A binding site made largely of leucine, valine, phenylalanine and proline offers plenty of nonpolar surface but few side chains that can hold a partner in register through hydrogen bonds. The site considered here, on glutathione S-transferase 3 from Petrosaviidae, posed that problem to a nanobody (VHH). No binder described here was made or assayed, and all structures and binding effects are computed predictions.

Target sequence: MAPLKLYGMPLSPNVVRVATVLNEKGLDFEIVPVDLTTGAHKQPDFLALNPFGQIPALVDGDEVLFESRAINRYIASKYASEGTDLLPATASAAKLEVWLEVESHHFHPNASPLVFQLLVRPLLGGAPDAAVVEKHAEQLAKVLDVYEAHLARNKYLAGDEFTLADANHALLPALTSARPPRPGCVAARPHVKAWWEAIAARPAFQKTVAAIPLPPPPSSSA

Starting nanobody sequence: EVQLVESGGGLVQAGGSLRLSCAASGFTFSSALLTWYRQAPGKEREWVAAINIGGSTRYADSVKGRFTISRDNSKNTVYLQMNSLKPEDTAVYYCNVLKVVDRDFLVSYWGQGTQVTVSS

Residues are numbered sequentially along each chain, not by an antibody scheme. In the starting model, the nanobody's CDR3 lay against target M9, L11 and D35 to T37, and reached the helical residues F116, V120 and L124. CDR1, CDR2 and the framework covered target L123 to G125 and the proline-rich loop from P213 to P218. Each mutant was built from, and compared with, the best design at that point, termed the parent.

## Mutant 1: positions 34 and 104

With L34->M/D104->E, the binder appeared in the model to bind the target about as tightly as the parent. Position 34 in CDR1 made no steady target contact as either leucine or methionine. In CDR3, both aspartate and the longer glutamate only grazed target F116. These conservative substitutions left the contacts essentially unchanged, and neither was kept.

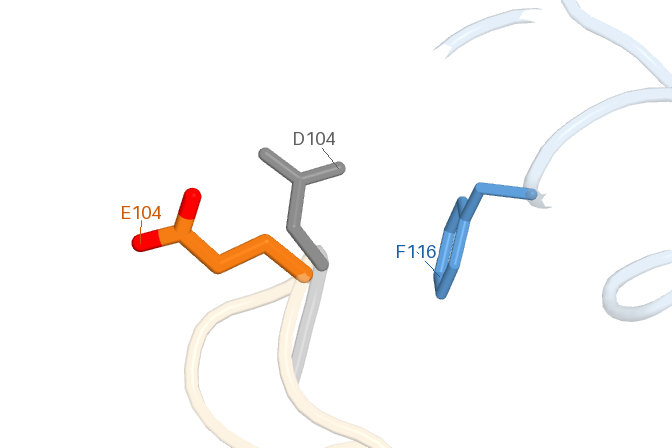
Close-up of D104->E near target F116, with the old side chain in gray, the new one in orange and the target in blue. The close-ups each come from a single predicted structure, whose polar contacts are dashed; only those that persist from model to model count as bonds in the text.

## Mutant 2: positions 52 and 100

Following N52->L/V100->W, the binder was predicted to bind far less tightly. In the parent, N52 in CDR2 lay against target L124 and G125, and V100 in CDR3 against F116. The mutant could not be placed reliably on the target. Loss of the polar amide or crowding by the bulky tryptophan may have been responsible, but the effects were not separable. The parent was retained.

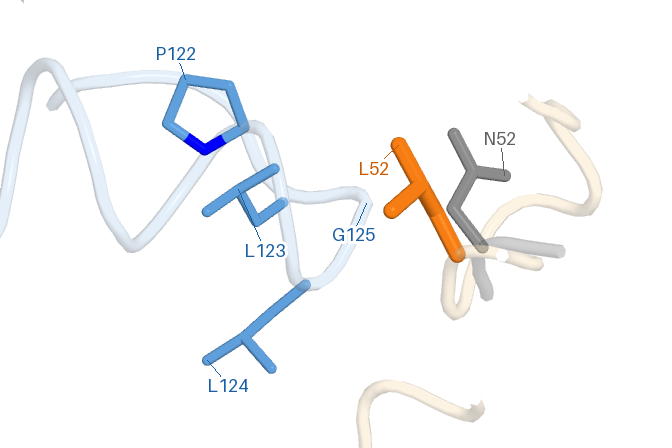
Close-up of N52->L with target P122, L123, L124 and G125.

## Mutant 3: positions 103 and 104

When R103->W/D104->I was engineered into the binder, the target was expected to find it a far looser partner. Both original CDR3 residues only brushed target F116, and the mutant yielded no dependable binding geometry. Such marginal contacts did not explain the loss, although replacing two charged residues with hydrophobic ones may have altered the loop's conformation. The pair was dropped.

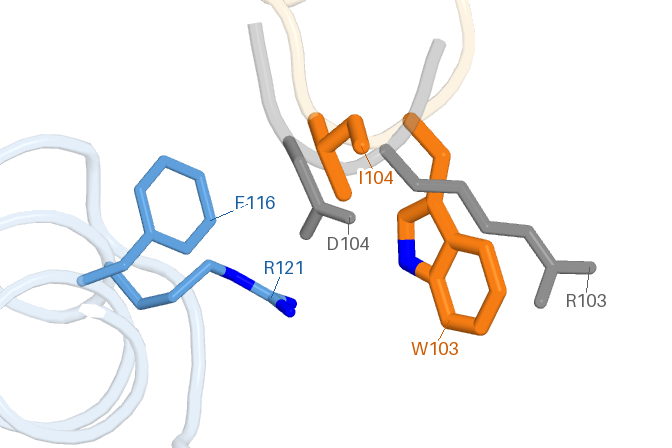
Close-up of R103->W/D104->I with target F116 and R121, the mutant laid onto the earlier design's pose.

## Mutant 4: positions 58 and 107

The R58->Y/V107->I mutant's predicted affinity sank below the parent's. R58 in CDR2 had hydrogen-bonded to the backbone of target P216 and rested on P218, while V107 in CDR3 had contacted M9 and T37. The mutant's position on the target was uncertain. Tyrosine may have been unable to reproduce arginine's backbone bond, or isoleucine may have been too large for its place. Neither was carried forward.

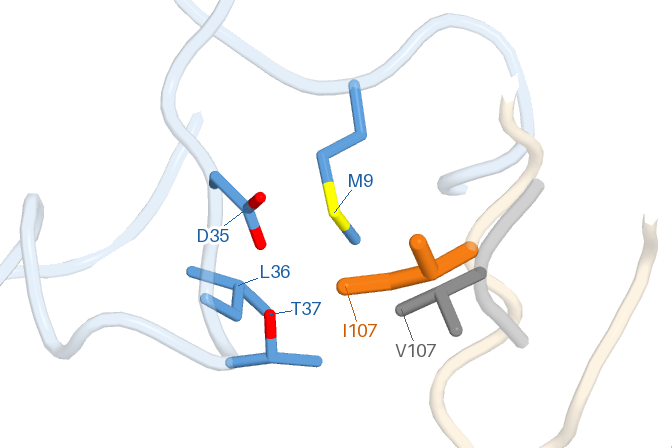
Close-up of V107->I with target M9, D35, L36 and T37.

## Mutant 5: position 58

With R58->S alone, the modelled binder appeared to hold the target less tightly. Serine made no steady contact, forfeiting both the bond to target P216 and the packing against P218, and binder L98 also lost touch with target L214. Proline-rich segments expose backbone carbonyls that a long hydrogen-bond donor can reach, and serine was presumably too short. R58 was retained.

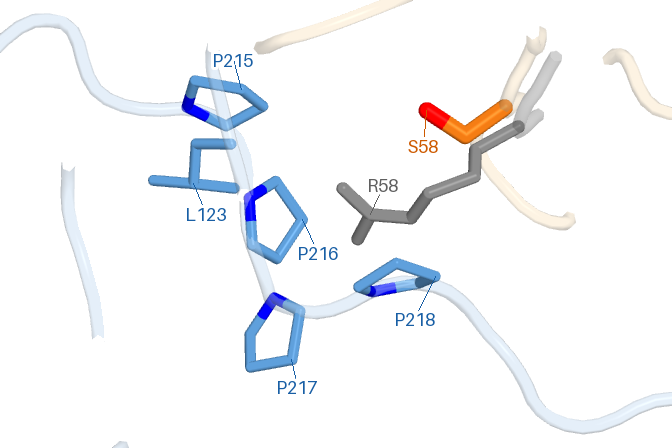
Close-up of R58->S with target L123 and P215 to P218.

## Mutant 6: positions 52 and 101

Following N52->D/V101->Y, the binder was predicted to bind more tightly, and it became the parent. Aspartate, nearly identical to asparagine in shape, kept the contacts with target L124 and G125. In CDR3, V101 had touched target T37, whereas the larger tyrosine covered both L36 and T37. The added contact was a possible source of the gain, but this comparison could not distinguish it from the new charge at position 52.

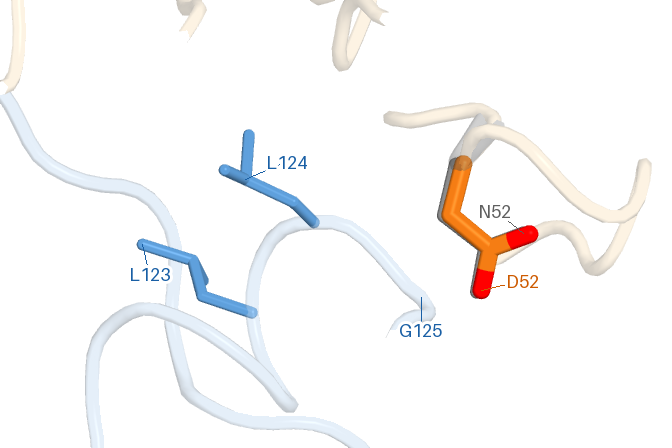
Close-up of N52->D with target L123, L124 and G125.

## Mutant 7: position 107

Once V107->S was introduced, the target was expected to find the binder a much looser partner. Valine had sat against target M9 and T37, whereas serine barely reached M9 and L11. Binder Y109 lost its hydrogen bond and packing with target T37, and binder Y37 lost a bond to the P213 backbone, although Y101 gained contact with target H41. These wider changes suggested that the nonpolar valine helped seat the whole interface. V107 was kept.

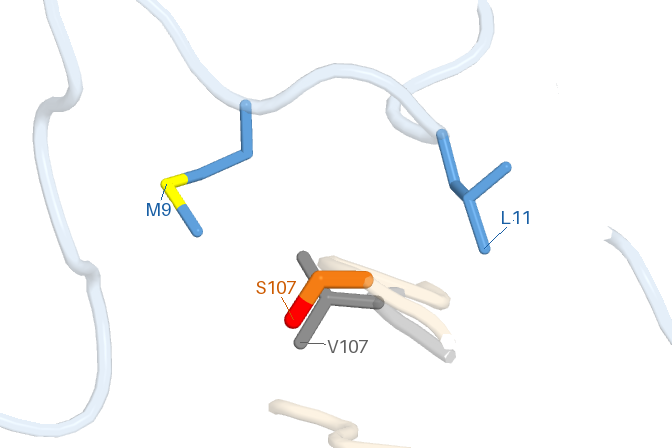
Close-up of V107->S with target M9 and L11, the old binder laid onto the new pose.

## Mutant 8: position 35

The T35->V mutant's computed affinity rose above the parent's, and the substitution was carried forward. This CDR1 threonine had only skimmed target P215, whereas valine packed against it. Exchanging a hydroxyl for a methyl group preserved the branched shape and probably suited the nonpolar proline ring better. Contact with target L124 also passed from binder L98 to L106.

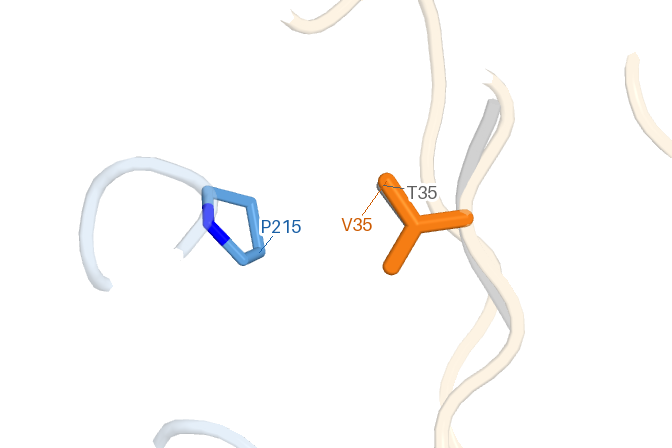
Close-up of T35->V with target P215.

## Mutant 9: position 52

With D52->M, the binder appeared in the prediction to bind far less tightly. Aspartate had lain against target L124 and G125, but no reliable complex emerged with methionine. Together with the leucine-containing mutant 2, this suggested that the position needed a short polar side chain despite the neighbouring target leucine. D52 was retained.

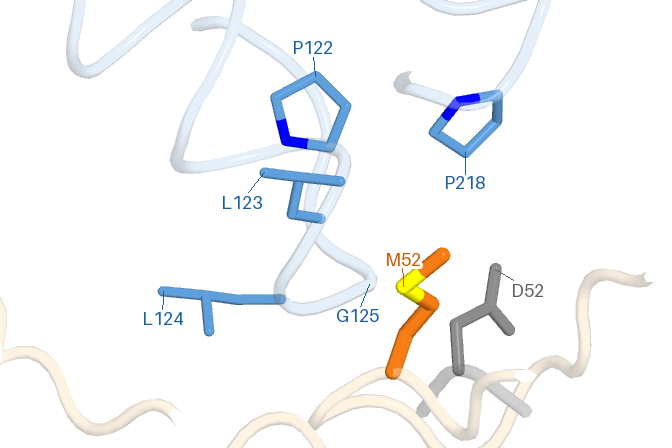
Close-up of D52->M with target P122 to G125 and P218.

## Mutant 10: positions 96 and 108

Following N96->P/S108->D, the binder was expected to bind much more weakly. At opposite ends of CDR3, N96 had lightly touched target P213 and S108 had rested on L11. The mutant's binding mode was unresolved. Proline could have distorted the strand entering the loop, and aspartate would have placed a charge beside a leucine; either might account for the loss. Both were discarded.

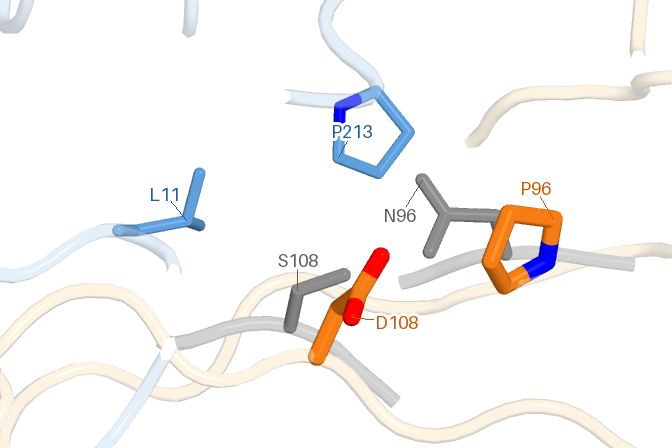
Close-up of N96->P/S108->D with target L11 and P213, the mutant laid onto the earlier design's pose.

## Mutant 11: position 58

When R58->L was built into the binder, the target was predicted to find it a far looser partner. In this parent, arginine bonded to the backbones of both target L123 and P216 and lay against P218. The leucine mutant had no well-defined placement. Leucine cannot donate a side-chain hydrogen bond, so, as with serine and tyrosine, the likely deficit was arginine's combination of reach and donor groups. R58 stayed.

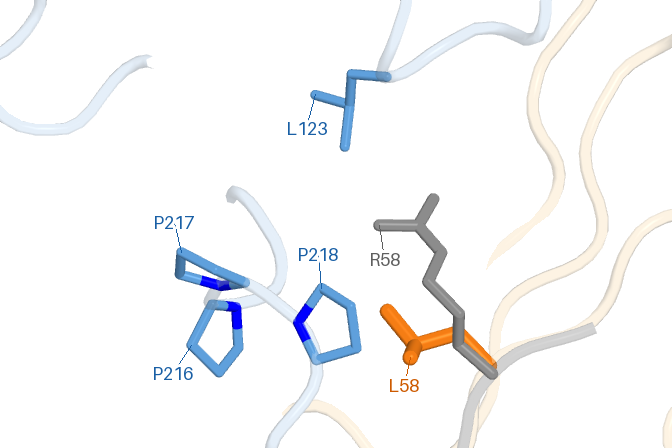
Close-up of R58->L with target L123, P216, P217 and P218.

## Mutant 12: positions 99 and 104

The K99->Y/D104->E mutant's predicted affinity exceeded the parent's, and both substitutions were adopted. In CDR3, position 99 only grazed target T37 and L124 before and after, and position 104 remained marginal to F116. The contacts therefore did not explain the gain. D104->E had been part of the neutral mutant 1, which pointed tentatively to the tyrosine, but neither substitution was examined alone.

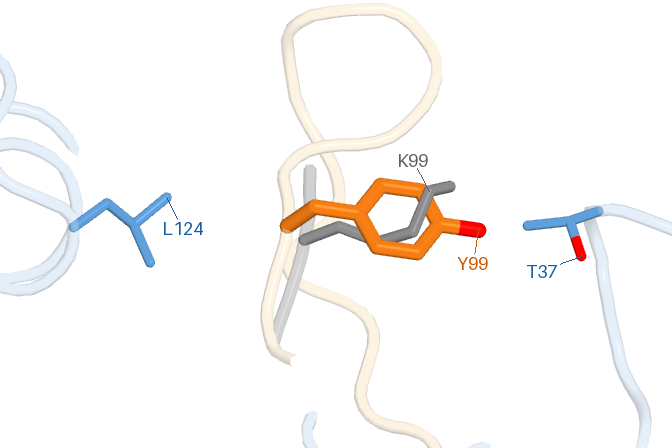
Close-up of K99->Y with target T37 and L124.

## Mutant 13: position 101

With Y101->V, a return to the starting residue, the modelled binder appeared to bind more tightly and became the parent. Tyrosine had by then been resting on target T37, whereas valine contacted L36. Binder V2 gained contact with T37, Y99 formed a hydrogen bond to it, and V107 reached L36. Removing the ring probably let these residues settle around the target helix. This also hinted that N52->D had driven the gain in mutant 6, although the background had since changed.

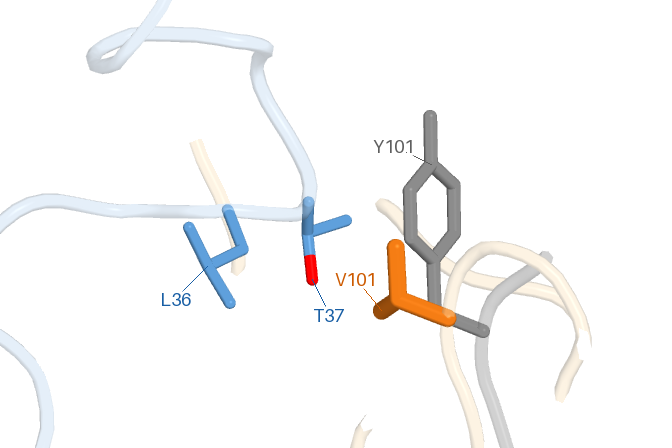
Close-up of Y101->V with target L36 and T37.

## Mutant 14: positions 52 and 99

Following D52->R/Y99->F, the binder was predicted to bind far less tightly. Arginine still touched target L124 and G125, and phenylalanine still lay against T37, but without tyrosine's hydroxyl the hydrogen bond was gone. Binder Y109 gained packing on T37, while binder Y37, I53 and L98 lost contact with target P213, G125 and L214, respectively. The long, oppositely charged residue at position 52, the missing bond, or both may have been responsible. The parent was retained.

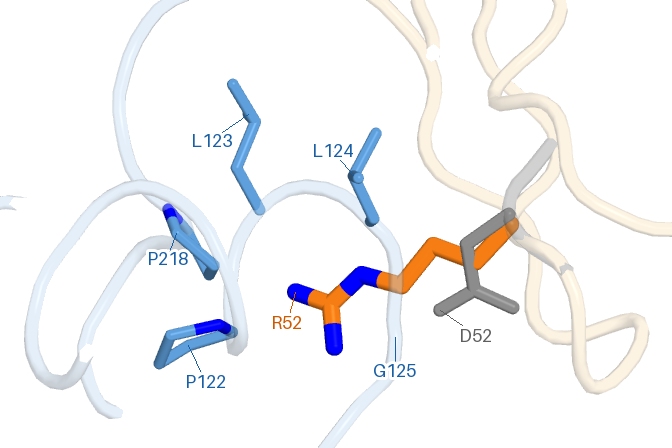
Close-up of D52->R with target P122 to G125 and P218.

## Final design and site requirements

The best design was mutant 13, which differed from the start by T35->V/N52->D/K99->Y/D104->E. It was predicted to bind far more tightly than the starting nanobody, with a confidently modelled interface.

Final nanobody sequence: EVQLVESGGGLVQAGGSLRLSCAASGFTFSSALLVWYRQAPGKEREWVAAIDIGGSTRYADSVKGRFTISRDNSKNTVYLQMNSLKPEDTAVYYCNVLYVVDREFLVSYWGQGTQVTVSS

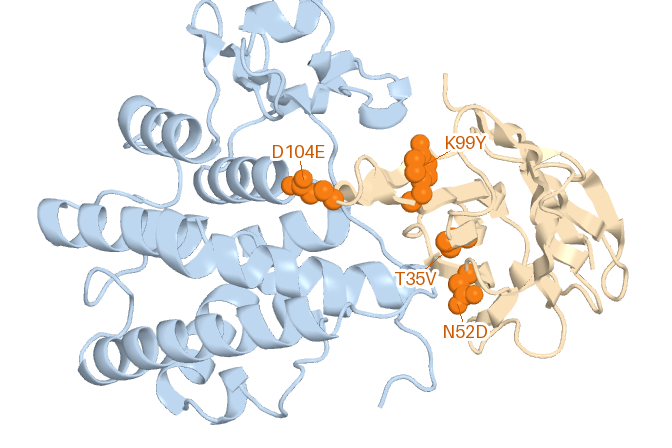
The whole final complex, with the target in pale blue, the binder in pale orange and the side chains that differ from the start as orange spheres.

The predictions favored compact nonpolar side chains at close contacts: binder V35 against target P215, V101 against L36, and V107 against M9 and L36. Binder L33, W47, L98, V100, F105, L106 and W110 supplied further packing, though none was varied alone.

Polar groups were favored at specific points. Binder position 58 preferred arginine, reaching the target P216 backbone, and position 52 a short polar residue such as aspartate beside L124 and G125. In the final model, binder Y99 and Y109 hydrogen-bonded to target T37, Y109 also to D35, and the I53 backbone to that of L124.

The predictions argued most directly against serine or leucine at position 58, methionine at 52, serine at 107 and, in the final background, tyrosine at 101. Leucine or arginine at 52, phenylalanine at 99, tryptophan at 100, hydrophobic residues at 103 and 104, proline at 96 and aspartate at 108 were disfavored only as members of pairs. Overall, the models favored small refinements of fit that preserved the hydrogen bonds over a general increase in bulk or hydrophobicity.